The target is thioredoxin, with the sequence MTVRLLDFYADWCGPCKTQDPILDDLEGDYEDVEFVKVDVDEEQDVANQYQVRSLPTLIVENDDGIVDRFVGVTQRDDLESALSEAGA

The starting minibinder has the sequence SSSEFDFKEEFGVNLDNEDKITEEDLKKMKKGLAKYQEENNGPPDKDFEEFFTVYQRLLSKYKARKAAKKKKKKKD

This is the structural model for those sequences.
């Protein structure tokens, strides 16, 4: 089971900068999870595919599809619950 | 409207002709989106989502016009 956490962001997005250290710290504890950063201004097709309409948007997914979607600054506990649900 | 779309007044961007949106217009929209987020630290709201969607559509149209211009220039 491949688990991914997608971080949709933009350089102009202030709350995205608040989210960054939370994700960096989480990544250190979840080496089997693929952490993917998607710049919505550069990769619009990906943002459209996931129907991203606000920033930051965090999506946890596995081989079966999207497990959870979070909009706005999301704390570690909620992300850990989603990663566990996804199989991490 | 009921939520008051200050983005139009904040950026001075005319959305009536999306095919004429410039790079400077897009910069203004980004500044307005950033200002909105700085001033509104709550859950996502409908106004932000609508203007973000409009911004993304205009950015896509701008890139398509730029790509079409590049093809015409290469052909010439």
């Amino acid at each position: 089971m491949t688990v991914r956490l997608l971080d949709f962001y933009a350089d102009w997005c202030g709350p995205c900068k608040t989210q960054d250290p939370i994700l960096d710290d989480l990544e250190g504890d979840y080496e089997d999870v693929e952490f993917v950063k998607v710049d919505v201004d550069e990769e619009q097709d990906v943002a459209n595919q996931y129907q991203v309409r606000s920033l930051p948007t965090l999506i946890v997914e596995n081989d079966d599809g999207i497990v959870d979607r979070f909009v706005g600054v999301t704390q570690r506990d909620d992300l850990e619950s989603a990663l566990s649900e996804a199989g991490a | 409207s009921s939520s008051e779309f200050d983005f139009k007044e904040e950026f001075g961007v005319n959305l009536d002709n999306e095919d004429k949106i410039t790079e400077e217009d897009l910069k203004k929209m980004k500044k307005g989106l950033a200002k909105y987020q700085e001033e509104n630290n709550g859950p996502p709201d409908k106004d932000f989502e609508e203007f973000f969607t409009v911004y993304q559509r205009l950015l896509s149209k701008y890139k398509a016009r730029k790509a079409a211009k590049k093809k015409k220039k290469k052909k010439d």

All structures and binding outcomes described here are computed predictions rather than measurements.

The first mutant changes binder leucine 33 to isoleucine, alanine 34 to phenylalanine, glutamine 37 to phenylalanine and phenylalanine 52 to tyrosine. Originally, Gln37 hydrogen-bonds to the backbone of target Leu55, while the other three lie against target Trp12. Together, these substitutions are predicted to disfavor binding, so the starting design remains the baseline. Binder Phe37 cannot form the hydrogen bond and Tyr52 lacks the earlier contact with target Val40; either loss may contribute.

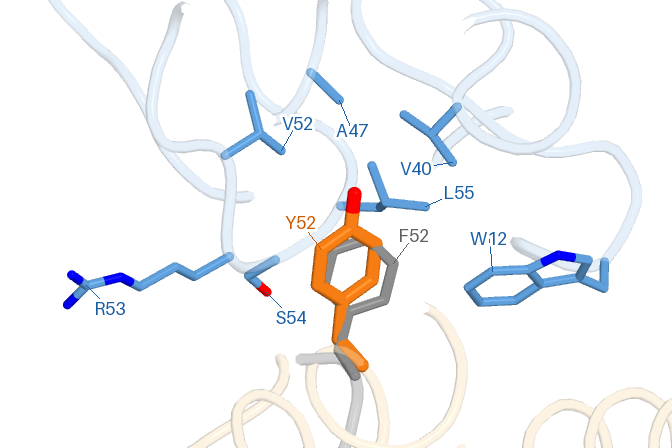
Phenylalanine 52 to tyrosine, with the old side chain gray, the new one orange, and target residues including Trp12 and Val40 blue. Throughout, dashed lines are the polar contacts of just the one model drawn; the text counts only contacts that most of the models share.

Binder leucine 33 to valine, proline 44 to serine, phenylalanine 52 to lysine and serine 60 to glutamine alter residues that touch target Trp12, Val71, the Trp12–Val40–Leu55 patch and, faintly, Gln44, respectively. One would expect this mutant to bind far more weakly than the baseline. No reliable complex emerges, possibly because a charged lysine is costly to bury against a nonpolar patch.

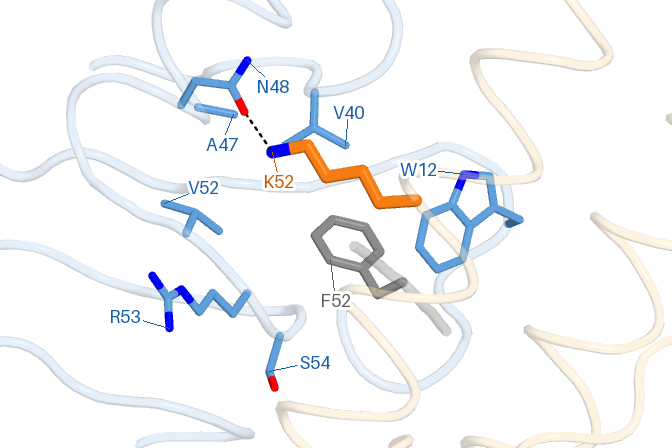
Phenylalanine 52 to lysine, near target Trp12, Val40 and Arg53.

The next mutant combines binder glutamine 37 to arginine, leucine 59 to tyrosine, serine 60 to threonine and lysine 63 to tyrosine. Gln37 meets target Pro15 and Leu55; the others face target Gln44 from helix 3, where Lys63 also hydrogen-bonds to the target's Asp41 backbone. The combination leaves a much weaker predicted binder. Its placement is uncertain, although removing hydrogen-bonding residues from two helices is a plausible cause.

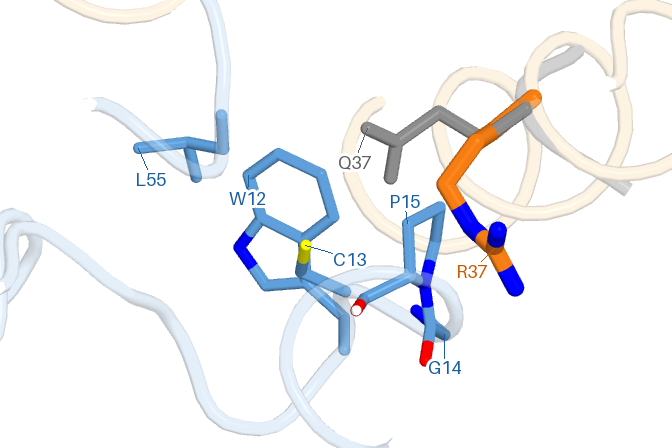
Glutamine 37 to arginine, overlaid on the baseline pose beside target Pro15 and Leu55.

Binder alanine 34 to leucine, glutamine 37 to phenylalanine and leucine 59 to asparagine replace residues contacting target Trp12, Pro15 and Asp41, respectively. Here, modelled binding becomes much worse. Binder Phe37 spreads across target Trp12, Cys13 and Pro15 without the bond to Leu55, and Asn59 bonds to the target's Asp41 backbone. Binder Leu34 only grazes target Trp12 and binder Phe48 loses it, suggesting that the added bulk disturbs packing around this ring.

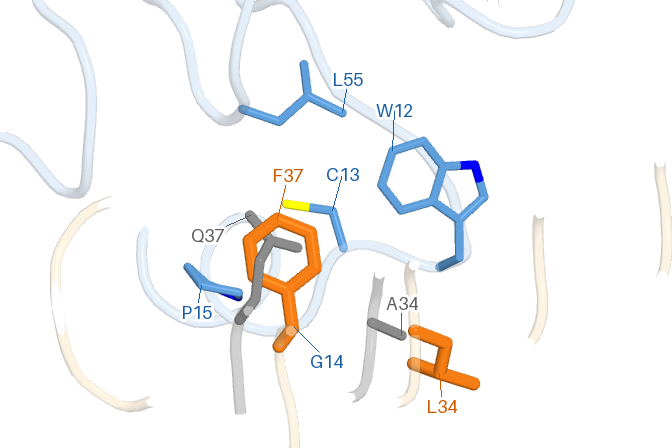
Glutamine 37 to phenylalanine and alanine 34 to leucine, near target Trp12, Cys13 and Pro15.

Another mutant carries binder leucine 33 to serine, glutamate 49 to tyrosine, phenylalanine 52 to tyrosine and lysine 63 to tyrosine. Between them, the original residues contact target Trp12, Arg53, Asp41 and Gln44, among others. According to the model, these substitutions likely diminish binding greatly. No dependable arrangement is found, but a small polar serine might cover target Trp12 poorly.

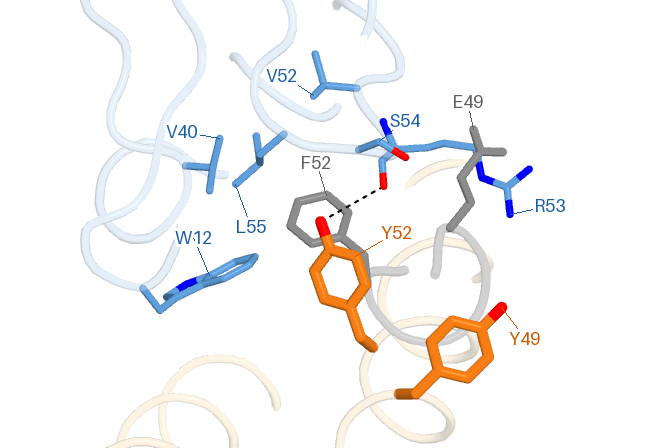
Phenylalanine 52 to tyrosine and glutamate 49 to tyrosine, near target Trp12 and Arg53.

Within binder helix 3, phenylalanine 52 to tryptophan accompanies tyrosine 55 to valine, glutamine 56 to phenylalanine and serine 60 to glutamate. Phe52 occupies the nonpolar patch, Tyr55 and Gln56 hydrogen-bond to target Asp41, and Ser60 brushes target Gln44. The prediction is that this mutant binds far worse. It cannot be placed with confidence; crowding by the larger rings and loss of the tyrosine hydroxyl are possible reasons.

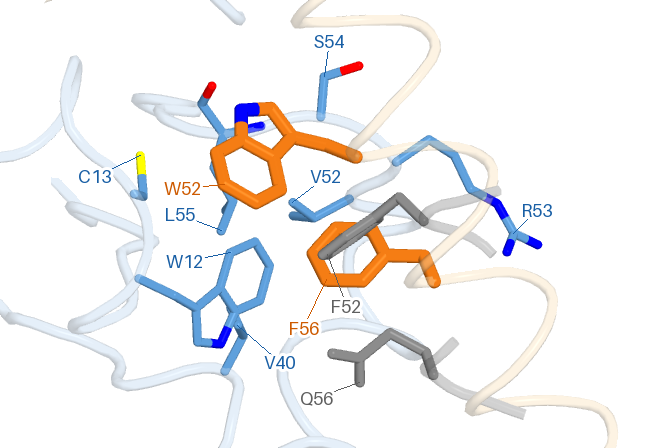
Phenylalanine 52 to tryptophan and glutamine 56 to phenylalanine, near target Trp12 and Val40.

Binder glutamine 37 to tyrosine, phenylalanine 52 to alanine and leucine 59 to glutamate affect contacts with the target's Leu55 backbone, nonpolar patch and Asp41, respectively. These interface substitutions are computed to disfavor binding strongly. The bound geometry is unresolved, but alanine would probably leave a cavity, and glutamate could repel target Asp41.

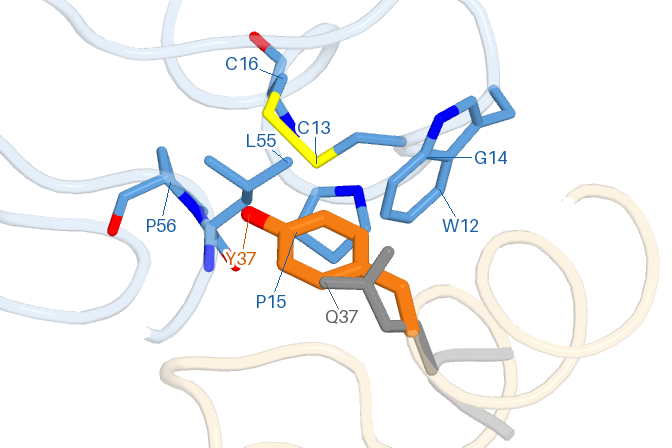
Glutamine 37 to tyrosine, overlaid on the baseline pose beside target Trp12, Pro15 and Leu55.

Binder glutamate 49 to arginine and threonine 53 to glutamine change neighbors of target Arg53, while glutamine 56 to lysine and leucine 59 to histidine change partners of target Asp41 and Gln44. Much weaker binding than the baseline's is expected. No trustworthy contacts are available, though an arginine facing target Arg53 could introduce repulsion.

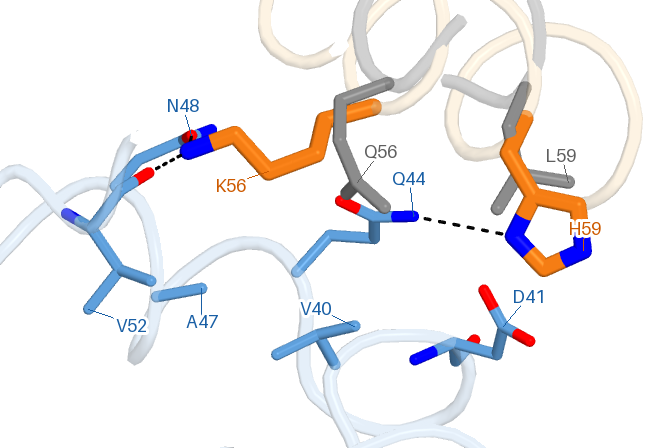
Glutamine 56 to lysine and leucine 59 to histidine, near target Asp41 and Gln44.

Binder lysine 30 to histidine, glutamate 49 to lysine and glutamine 56 to leucine replace residues that meet target Trp12, Arg53 and the Asp41–Gln44 pair, respectively. They leave the design a far weaker binder in the model. His30 and Lys49 keep the same partners, and Leu56 exchanges hydrogen bonds for contact with target Val40. Binder Lys63 gains a salt bridge to target Glu42, but binder Phe48 separates from target Trp12. That separation, or the positive charge beside target Arg53, may be responsible.

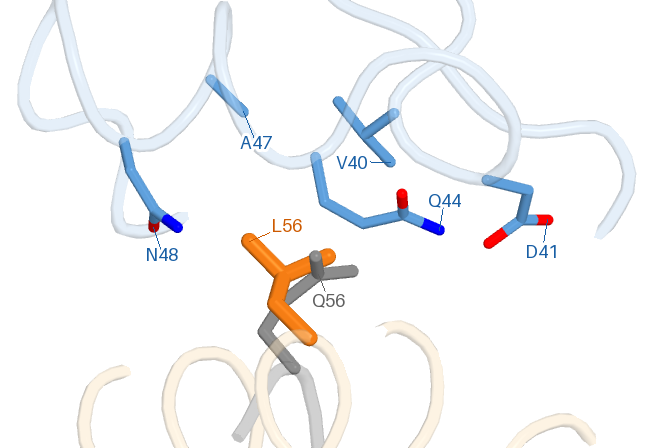
Glutamine 56 to leucine, near target Val40, Asp41 and Gln44.

Binder alanine 34 to valine and phenylalanine 48 to tyrosine, both beside target Trp12, are joined by leucine 59 to tyrosine, beside target Asp41 and Gln44. In this case, predicted binding worsens sharply. Val34 still reaches target Trp12, but Tyr48 retains only target Ser54 and Tyr59 only target Asp41. Binder Phe52 also loses target Val40, so the larger side chains may displace helix 3.

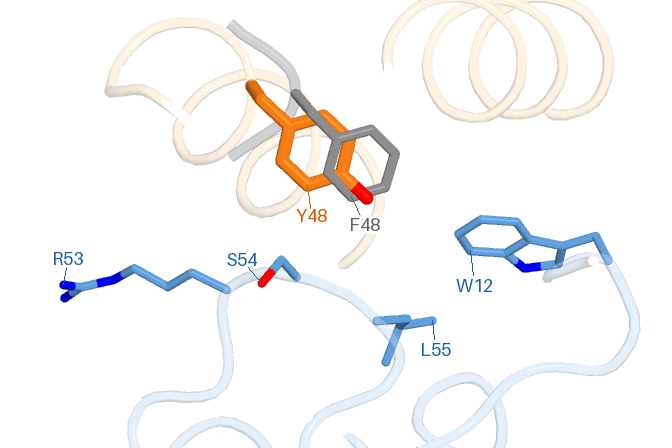
Phenylalanine 48 to tyrosine, near target Trp12 and Ser54.

The next mutant introduces binder serine 2 to alanine, lysine 30 to arginine, leucine 33 to methionine and glutamine 56 to methionine. Ser2 has no persistent partner, Lys30 and Leu33 rest on target Trp12, and Gln56 hydrogen-bonds to target Asp41 and Gln44. The model indicates that this set likely enhances binding, and it becomes the baseline. Arg30 and Met33 remain on target Trp12, while Met56 lies against target Val40 and Gln44. Flexible methionines may fit these surfaces well enough to offset the lost hydrogen bonds, although no single substitution can be credited.

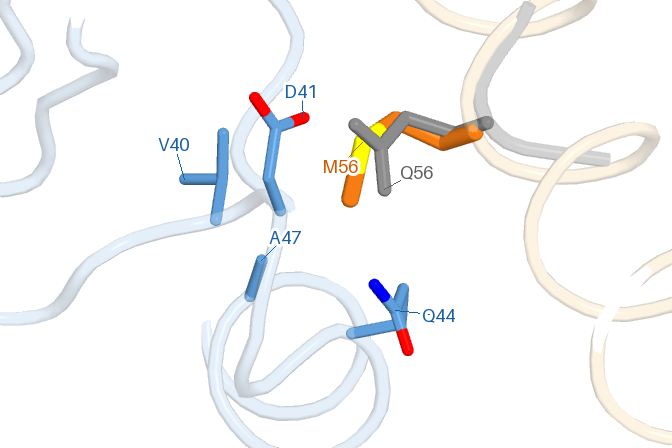
Glutamine 56 to methionine, near target Val40 and Gln44.

On this background, binder proline 43 to glutamate and aspartate 47 to methionine alter residues without lasting target contacts, and serine 60 to threonine alters one that skims target Gln44. This mutant is predicted to bind better, and all three substitutions pass into the baseline. Thr60 lightly touches target Gln44 and Asn48, and binder Pro44 now also reaches target Gly72. Such small differences do not clearly explain the gain.

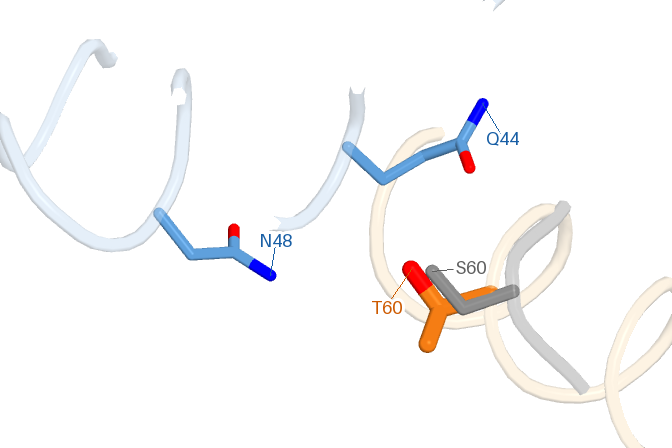
Serine 60 to threonine, near target Gln44 and Asn48.

Binder phenylalanine 48 to methionine replaces a ring lying on target Trp12 and Ser54, while leucine 59 to valine and lysine 63 to methionine replace partners of target Asp41 and Gln44. Collectively they are predicted to disfavor binding. Met48 keeps only target Trp12, Val59 keeps only target Gln44, and Met63 cannot hydrogen-bond to the target's Asp41 backbone. These losses probably accumulate.

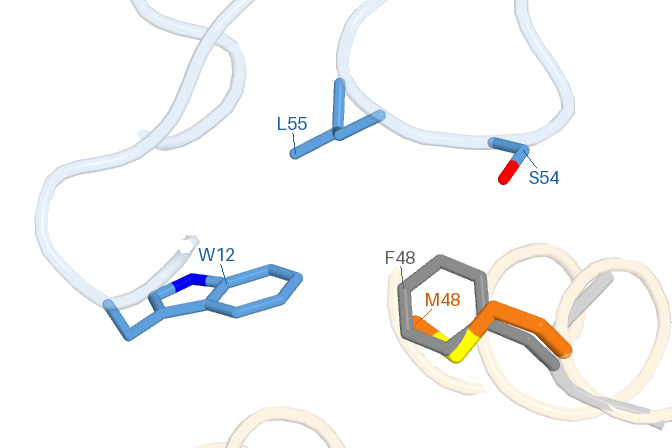
Phenylalanine 48 to methionine, near target Trp12 and Ser54.

Binder glutamine 37 to phenylalanine, proline 44 to leucine and lysine 63 to asparagine replace two hydrogen-bond partners of the target backbone and the loop residue on target Val71 and Gly72. One would expect far weaker binding than from the baseline. Phe37 contacts target Trp12, Cys13, Pro15 and Leu55, but Leu44 loses target Gly72 and Asn63 scarcely reaches target Gln44. Broader packing apparently fails to compensate for the missing backbone bonds.

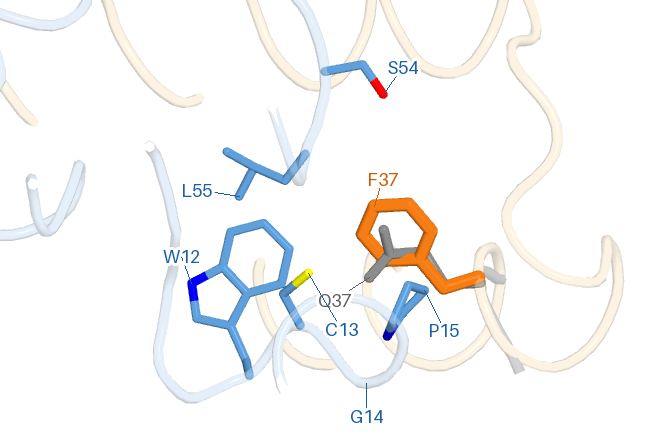
Glutamine 37 to phenylalanine, near target Trp12, Pro15 and Leu55.

Binder glutamine 37 to phenylalanine recurs with glycine 42 to leucine, proline 44 to asparagine and threonine 53 to lysine. Gln37 and Pro44 begin with the contacts just described, while Gly42 and Thr53 graze target Pro15 and Arg53, respectively. The result is a weaker predicted binder. Phe37 again packs broadly, Asn44 touches only target Val71, and Leu42 and Lys53 find no stable partner. The absent bond to target Leu55 may again matter, despite a new salt bridge from binder Lys63 to target Glu42.

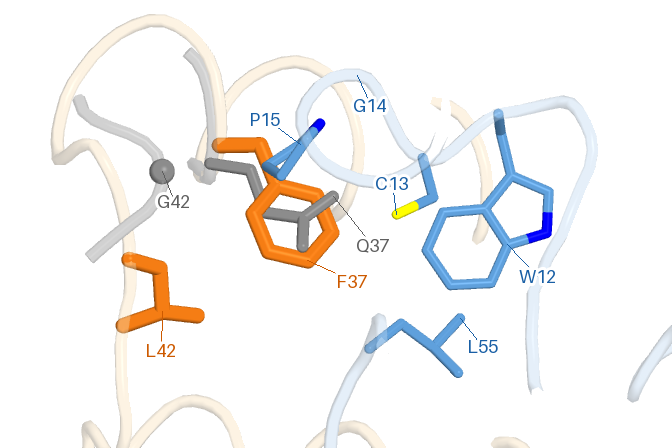
Glutamine 37 to phenylalanine and glycine 42 to leucine, near target Pro15 and Leu55.

Binder arginine 30 to asparagine, proline 44 to phenylalanine, glutamate 49 to aspartate and phenylalanine 52 to isoleucine affect contacts with target Trp12, Val71, Arg53 (a salt bridge in this baseline) and the nonpolar patch, respectively. With these substitutions, computed binding becomes much worse. No well-defined complex results; aspartate may be too short for the salt bridge, and isoleucine may fill the patch less completely than a ring.

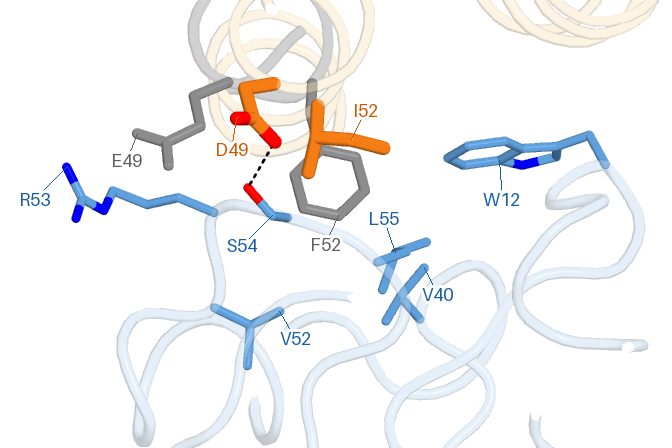
Phenylalanine 52 to isoleucine and glutamate 49 to aspartate, near target Trp12, Val40 and Arg53.

The best design overall carries Ala2, Arg30, Met33, Glu43, Met47, Met56 and Thr60. It has a confidently modelled interface and is predicted to bind better than the starting design. Its sequence is SASEFDFKEEFGVNLDNEDKITEEDLKKMRKGMAKYQEENNGEPDKMFEEFFTVYMRLLTKYKARKAAKKKKKKKD

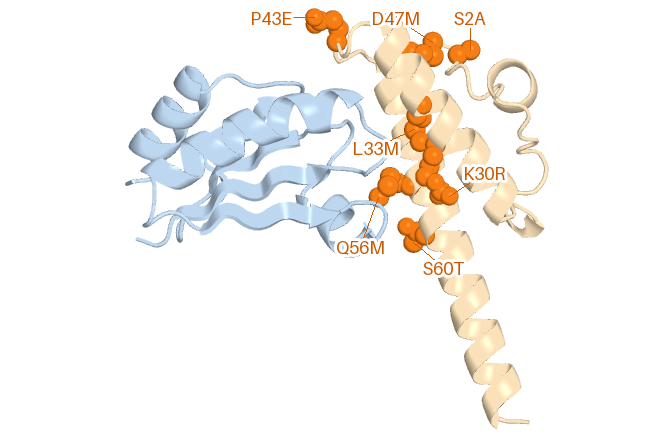
The whole complex, with the target pale blue, the binder pale orange and side chains that differ from the start as orange spheres.

Because every mutant combines substitutions, preferences at individual positions remain inferences. The predictions favor surrounding target Trp12 with long, flexible side chains at binder positions 30 and 33, a small alanine at 34, and phenylalanines at 48 and 52, the latter also covering target Val40 and Leu55. Around this core they favor hydrogen bonds from binder Gln37 to the target's Leu55 backbone and from binder Tyr55 and Lys63 to target Asp41, with binder Glu49 opposite target Arg53. Binder Pro44 suits target Val71 and Gly72, and nonpolar binder Met56 and Leu59 suit the surface around target Gln44. The predictions disfavor combinations that replace either core phenylalanine, enlarge position 34, put positive charge at 49, or trade hydrogen bonds to the target backbone for additional bulk.